# Antibody Fv against a Bacilli group-specific protein

The target is a group-specific protein from Bacilli, or possibly one domain of it. The site is mostly helical and mixes acidic side chains with hydrophobic ones.

Target sequence: MYKELSSGVKISITRSISTSFESYLASIGWDEERFSMEDFIASWQSYFQQNAAWIEKIPSDVLMSTEFHEEMAQKIDEVIAKILNEEPTAKQVETIEALQKGLDTNYTYDCKAEAAYIEQLLKEKQK

Starting Fv: VH: EVQLVESGGGLVQPGGSLRLSCAASGFTFGDYWMNWVRQAPGKGLEWVANIRGDGSKTYYVDSVRGRFTISRDNAKNSLYLQMNSLRAEDTAVYYCARASTTSGFPYYLHLPYWGQGTLVTVSS VL: DIQMTQSPSTLSASVGDRVTITCRASQSILTALAWYQQKPRKAPKLLIYKASTLQSGVPSRFSGSGSGTEFTLTISSLQPDDFATYYCQQALGALLTFGGGTKVEIK

Predicted structure:
Amino acid sequence: MYKELSSGVKISITRSISTSFESYLASIGWDEERFSMEDFIASWQSYFQQNAAWIEKIPSDVLMSTEFHEEMAQKIDEVIAKILNEEPTAKQVETIEALQKGLDTNYTYDCKAEAAYIEQLLKEKQK
Amino acid sequence: EVQLVESGGGLVQPGGSLRLSCAASGFTFGDYWMNWVRQAPGKGLEWVANIRGDGSKTYYVDSVRGRFTISRDNAKNSLYLQMNSLRAEDTAVYYCARASTTSGFPYYLHLPYWGQGTLVTVSS
Amino acid sequence: DIQMTQSPSTLSASVGDRVTITCRASQSILTALAWYQQKPRKAPKLLIYKASTLQSGVPSRFSGSGSGTEFTLTISSLQPDDFATYYCQQALGALLTFGGGTKVEIK
Repeated sequence: MYKELSSGVKISITRSISTSFESYLASIGWDEERFSMEDFIASWQSYFQQNAAWIEKIPSDVLMSTEFHEEMAQKIDEVIAKILNEEPTAKQVETIEALQKGLDTNYTYDCKAEAAYIEQLLKEKQK
Repeated sequence: EVQLVESGGGLVQPGGSLRLSCAASGFTFGDYWMNWVRQAPGKGLEWVANIRGDGSKTYYVDSVRGRFTISRDNAKNSLYLQMNSLRAEDTAVYYCARASTTSGFPYYLHLPYWGQGTLVTVSS
Repeated sequence: DIQMTQSPSTLSASVGDRVTITCRASQSILTALAWYQQKPRKAPKLLIYKASTLQSGVPSRFSGSGSGTEFTLTISSLQPDDFATYYCQQALGALLTFGGGTKVEIK
């Protein structure tokens, strides 16, 4: 099942999840009230159907199995938790602090991925 | 060692008010989402409210919205529940519970730590 | 908004029995599900989180499975200490929801 996949396929799966999750949260402005697990999963499925070769490397009987779906759910949870728990870098904190002082804003952020979103948001406001 | 100790329960008439407190120790209080969960006599568990570690976000079950206010004082390691316009159906044991996550985004809010509860009785 | 339907509401069993309790979510919660044990006049105790991860100190006879909308708690060989009420809880997002509970009684 998932554990039997090659390292290359596992890495590609992890990247597809993390890319899709960060893109989805950015698309809803990191707003907790707008978050939908079903919407995220649909976005991730759309992403890998268009962009990921790894799906072709998994036998169709495996893709349809209950065991594989449970393993994938656990992997998705693991990747999401890692993203949400990774602290912002010192450089991100400094950059955002300077931007917010210049713009007189007070956005908050709790993880590296959110900090990246806020930094981009603030840079767009400077234009 | 994580400890949560509730206080402030008692007997109150319908329409009355009561303020519950939860004293926390053994962890960095301001890092965690905190919750109130209640259980009416002979009934199941009902989540009531939660509050983000920094106090910036609060959420409530619909039946208490507008009547109950969750708050925290991180300097005092204390969680509060102000209960106004109390009704008979608010009669329950109220538990203070700490969520598992320090993330600001409310994901995986399971409850590994609970107090022993404080009884609120709303009766005429 | 996510409703949790737990079954059965009451279950009679003997020591040594295999016990299975189910919980169904009204929409997908992926693996954001926890199981709790509660004894009379005591606070609930976390048994399982992330649908299948055993909390530290919980006996290995407890196991959880499922993802999406359907979840199962299994006690492989019921012990005297396991007669209690069990609750599932969805942990997705800020609005938490418990199932109605399953009371496991001595047959």

All structures and binding changes here are computed predictions, not experimental observations. Binder residues carry VH or VL and are numbered sequentially along each chain; unprefixed residues belong to the target. Each trial mutates the template, the best design so far.

## Around the target's E32, D77 and D110

Trial 1, VH K to R at position 57 and Y to N at position 108, is predicted to be highly favorable. VH R57 keeps the salt bridge to E32 and VH N108 the hydrogen bond to D77, though both lose packing. VH Y59 gains a hydrogen bond to E32, while D77 trades its hydrogen bond with VL T31 for a salt bridge with VL K50. Better pairing of these acids may explain the gain, but neither mutation is isolated. Both enter the template.

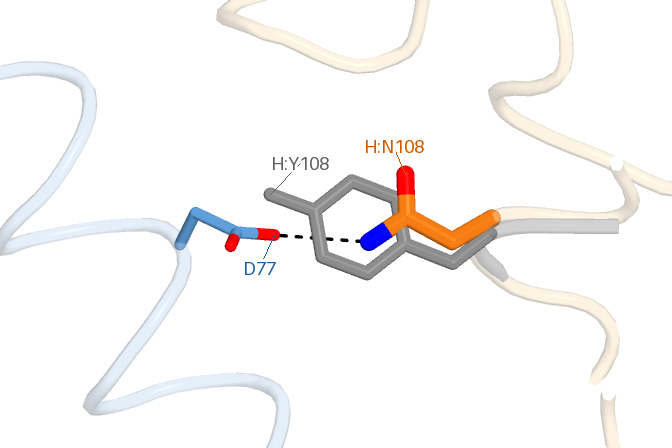
VH Y to N at position 108 beside D77, with the old side chain gray, the new one orange and the target blue. Only one of the repeated predictions is pictured each time, with dashes for its possible hydrogen bonds; the text counts only contacts that most of the models share.

In trial 2, the binder with VH R to K at position 52, S to G at position 103 and P to R at position 106 is predicted to underperform the template badly. In the template, VH R52 forms a salt bridge with D110, VH S103 grazes L84 and N85, and VH P106 rests against E32. The variant cannot be placed reliably, so the cause is unclear.

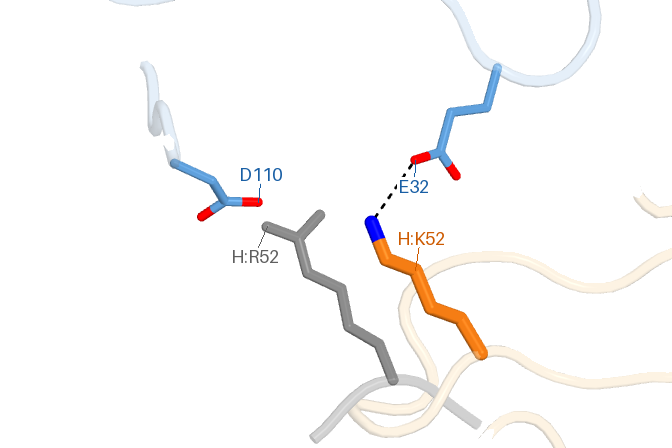
VH R to K at position 52, with E32 and D110.

## The light chain around the target's M37

For the trial 3 variant, VL L to F at position 30 and L to K at position 92, predicted binding strength shrinks sharply. VL F30 reaches I41 but leaves D77. VL K92 gains a salt bridge to E38 and gives up the leucine's packing against F35 and M37, suggesting that an added charge pair poorly replaces hydrophobic cover.

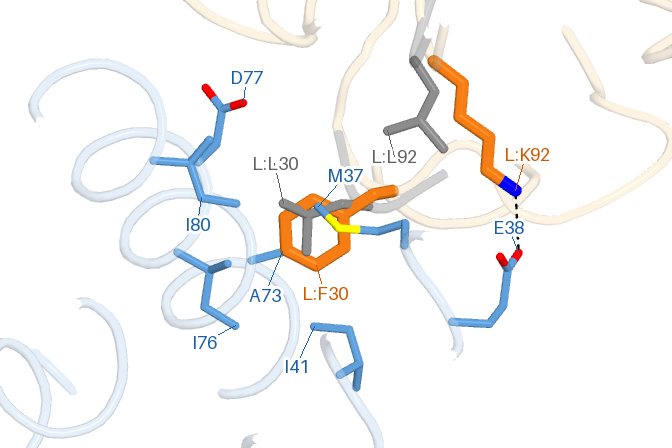
VL L to F at position 30 and L to K at position 92, with M37, E38, I41 and D77.

Carrying VH R to K at position 57, plus VL T to S at position 31 and L to Y at position 92, the trial 4 binder is greatly impaired in modelled binding. VH K57 still pairs with E32, and VL Y92 still covers F35 and M37. VL S31 only brushes A73 and Q74, where threonine packs, and VL L30 loses D77. These modest changes do not fully explain the drop.

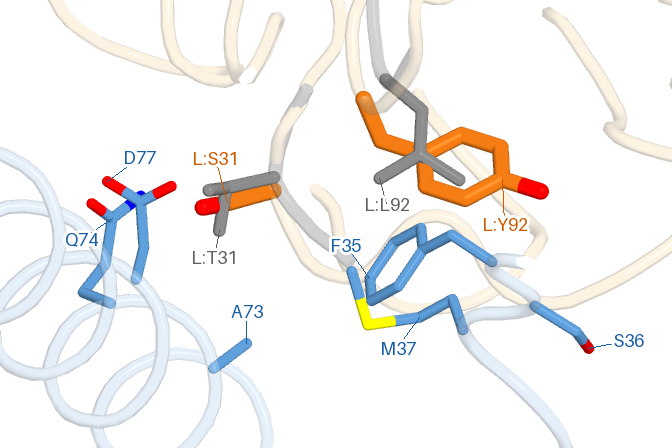
VL L to Y at position 92 and T to S at position 31, with F35, M37, A73 and Q74.

## CDR-H2 and the other contact loops

If VH Y to F at position 59 and VL K to P at position 50 are tested together (trial 5), they are expected to come out far behind the template. No dependable pose emerges. Phenylalanine lacks the hydroxyl for hydrogen bonding to E32, and proline cannot replace the lysine's salt bridge to D77, so either could be responsible.

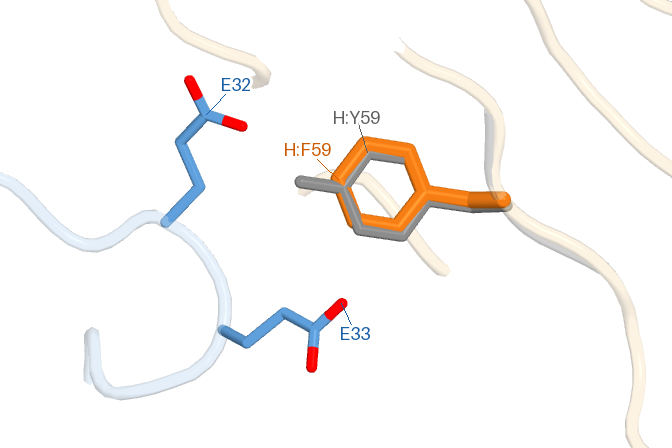
VH Y to F at position 59, laid onto the template's pose, with E32 and E33.

Following VH R to K at position 52, T to N at position 102 and N to R at position 108 (trial 6), the target is predicted to be bound far worse than by the template. The mutations alter partners of D110 and D77, while VH T102 has no lasting contact to lose. The variant's own contacts are uncertain.

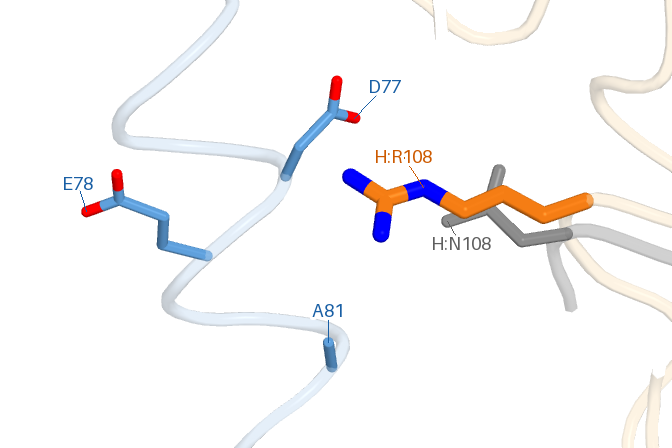
VH N to R at position 108, with D77, E78 and A81.

Trial 7, VH R to I at position 52 and Y to D at position 59, is computed to be highly unfavorable. The pose is unresolved, but isoleucine cannot form a salt bridge with D110, and aspartate may be repelled by E32 and E33, which the tyrosine contacts.

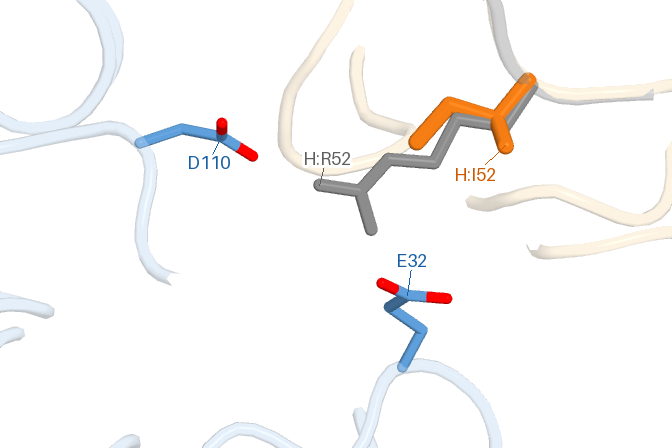
VH R to I at position 52, laid onto the template's pose, with E32 and D110.

In trial 8, the binder with VH R to S at position 52 and VL L to K at position 30 falls far short of the template in predicted binding. It has no reliable placement. Serine removes the charge facing D110, and lysine probably suits the leucine's nonpolar neighbors M37, A73 and I76 poorly.

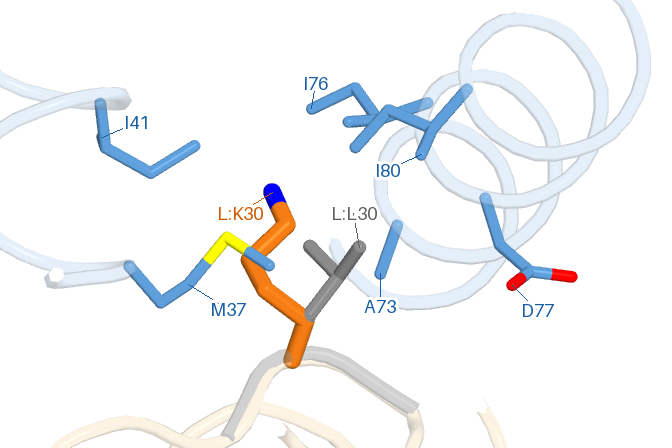
VL L to K at position 30, laid onto the template's pose, with M37, A73, I76 and D77.

For the trial 9 variant, VH Y to K at position 59 and F to Y at position 105 with VL L to T at position 30, computed binding strength falls steeply. In the template, VH F105 lies among L25, W30, E32, F35 and L84. Added polarity there and at VL position 30 may hurt, as may losing VH Y59, but no trustworthy pose settles it.

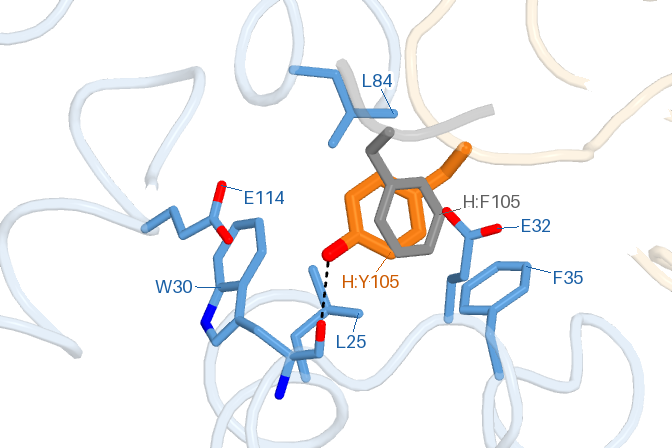
VH F to Y at position 105, with L25, W30, F35 and L84.

## CDR-H3 and CDR-L1

Carrying VH F to Y at position 105 and Y to F at position 107, the trial 10 binder is impaired in predicted binding. It docks differently: VH Y105 takes over the D77 hydrogen bond and the I80 and L84 packing from VH Y107, while VH F107 moves to M37, A73, I76 and D77. The preference of D77 for a hydroxyl partner may drive this rearrangement.

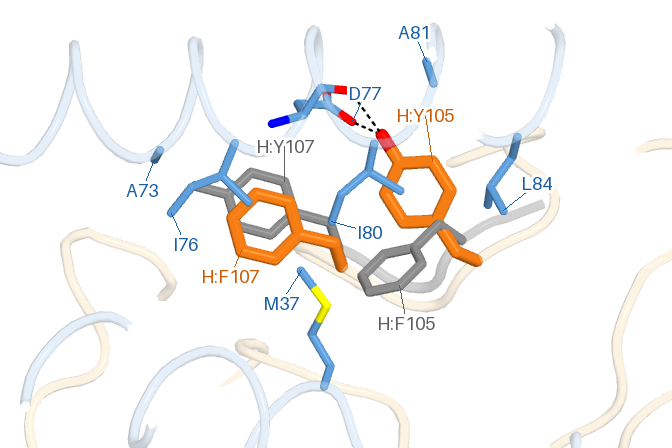
VH F to Y at position 105 and Y to F at position 107, with the template laid onto the new pose near M37, D77, I80 and L84.

If VH P to A at position 106 is tested with VL S to N at position 28 and T to I at position 31 (trial 11), the set is expected to come out ahead of the template. VH A106 adds a backbone hydrogen bond to E32, plausibly through the amide hydrogen that proline lacks, and VH W33 now meets E32 too. VL N28 adds packing against E38, and VL I31 extends from A73 and Q74 to D77, although VL K50 loses its backbone hydrogen bond to Q74. The credit cannot be divided, and all three mutations join the template.

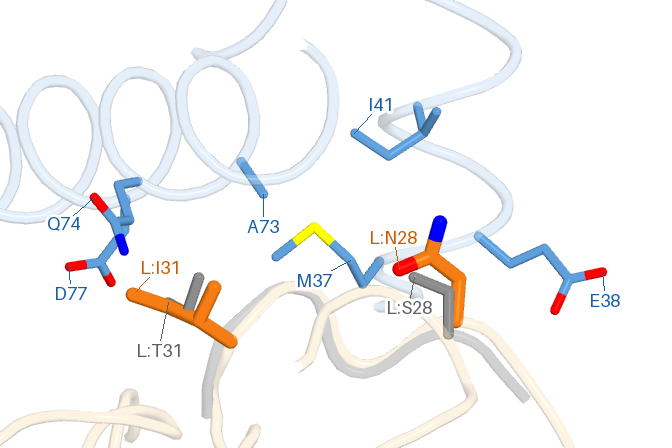
VL T to I at position 31 and S to N at position 28, with E38, A73, Q74 and D77.

Following VH F to Y at position 105 and N to I at position 108, plus VL I to T at position 31 (trial 12), the target is predicted to be bound worse than by the template. VH Y105 hydrogen bonds to E114 and the backbone of D110 and C111, but leaves L25, E32 and F35. D77 loses its hydrogen bond from VH position 108 and its packing from VL position 31. The new bonds apparently do not repay these losses.

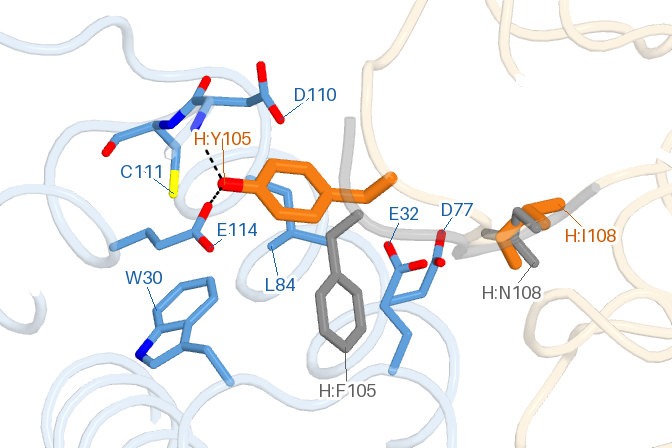
VH F to Y at position 105 and N to I at position 108, with D77, D110, C111 and E114.

Trial 13, VH G to F at position 104, F to L at position 105 and Y to K at position 107, is modelled as strongly unfavorable. In a different pose, VH F104 lies against E32 and VH L105 retains only F35. VH K107 forms a salt bridge with D77 and touches M37, but abandons I80 and L84. Lost hydrophobic packing is a likely cost.

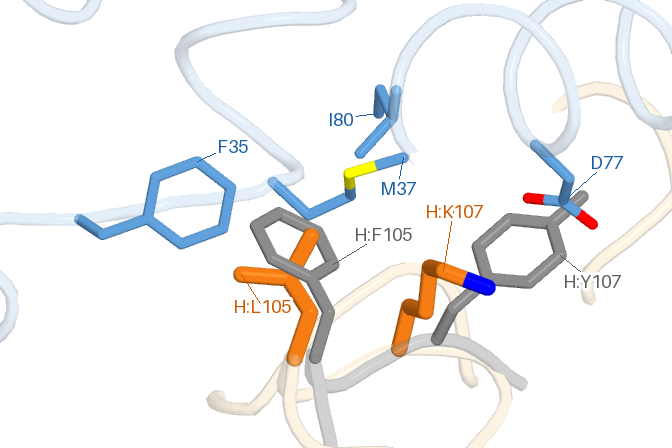
VH F to L at position 105 and Y to K at position 107, with the template laid onto the new pose near F35, M37, D77 and I80.

In trial 14, the binder with VH F to N at position 105, plus VL Q to L at position 27 and N to Y at position 28, is predicted to trail the template by a wide margin. VH N105 holds none of the phenylalanine's contacts. The Fv sits differently, with VL L27 against I41 and A42, and VL Y28 leaving E38 for W44, Q45 and H69. These contacts seem not to compensate for the missing ring.

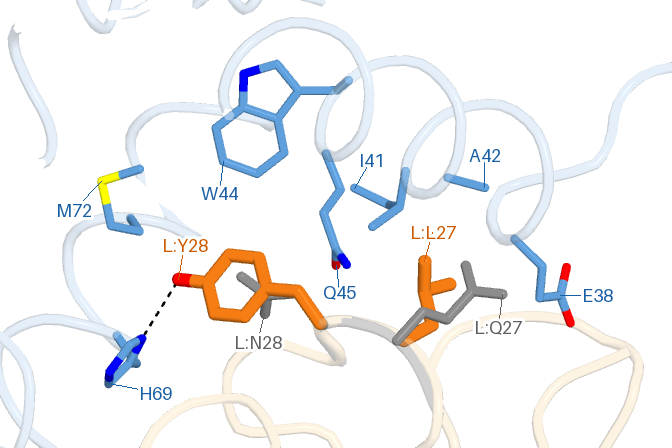
VL N to Y at position 28 and Q to L at position 27, with the template laid onto the new pose near E38, I41, W44 and H69.

For the trial 15 variant, VH G to K at position 104 and VL L to V at position 30, predicted binding strength drops greatly. Where glycine makes little contact, VH K104 pairs with D110 and E114, perhaps displacing VH R52, which switches from D110 to E32. The pose shifts, VH Y59 loses its hydrogen bond to E32, and the shorter VL V30 gains I41 but loses M37 and D77.

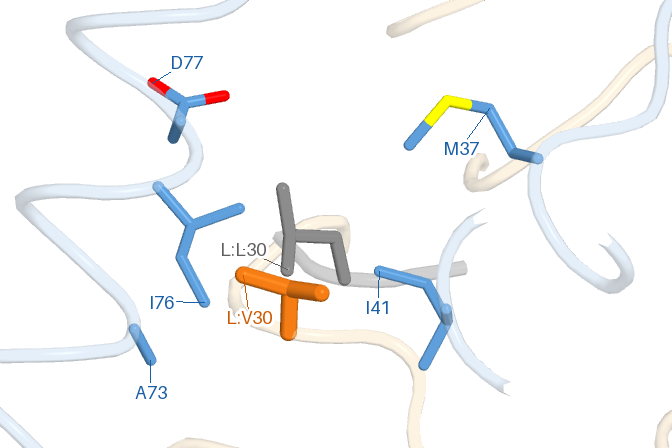
VL L to V at position 30, with M37, I41, A73, I76 and D77.

Carrying VH F to L at position 105, plus VL I to R at position 31 and S to N at position 52, the trial 16 binder is severely impaired in computed binding. VL R31 gains a salt bridge to D77, while VL N52 loses a faint contact with Q74. VH L105 no longer reaches L25, W30 or F35, which may outweigh the new charge pair.

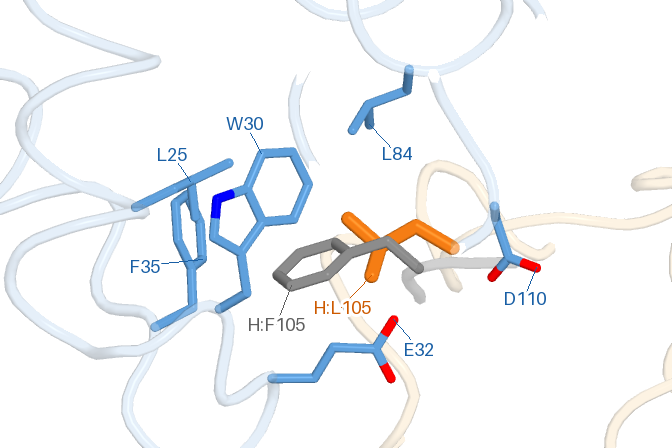
VH F to L at position 105, with L25, W30, F35 and L84.

## The whole interface

The best design comes from trial 11 and is predicted to bind far better than the start. It carries VH R57, VH A106, VH N108, VL N28 and VL I31.

Final Fv: VH: EVQLVESGGGLVQPGGSLRLSCAASGFTFGDYWMNWVRQAPGKGLEWVANIRGDGSRTYYVDSVRGRFTISRDNAKNSLYLQMNSLRAEDTAVYYCARASTTSGFAYNLHLPYWGQGTLVTVSS VL: DIQMTQSPSTLSASVGDRVTITCRASQNILIALAWYQQKPRKAPKLLIYKASTLQSGVPSRFSGSGSGTEFTLTISSLQPDDFATYYCQQALGALLTFGGGTKVEIK

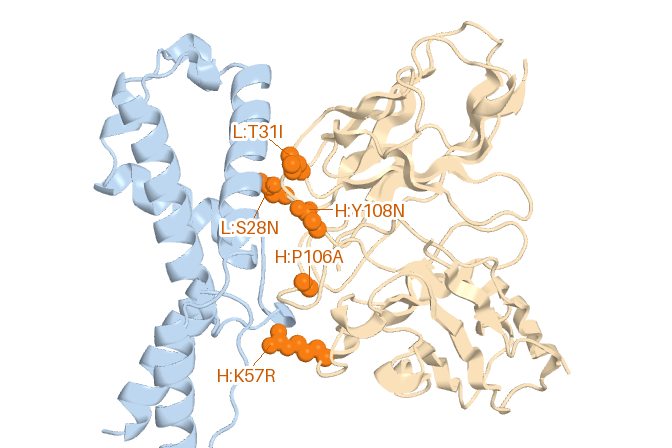
The final complex, with the target pale blue, the binder pale orange and the mutated side chains as orange spheres.

Because the mutations come in groups, preferences at single positions are inferences. The predictions favor charged or polar partners for the target's acids: VH R52 for D110; VH R57, VH Y59 and the VH A106 backbone for E32; VH Y107, VH N108 and VL K50 for D77; and the VL N28 backbone for E38.

They also favor close hydrophobic packing: phenylalanine at VH position 105 among L25, W30, F35 and L84, the VH Y107 ring against I80 and L84, leucines at VL positions 30 and 92 around M37, and isoleucine at VL position 31 over A73. They argue against replacing VH R52 or VH Y59, changing the size or polarity of VH F105 or VL L30, and adding salt bridges at the expense of existing packing.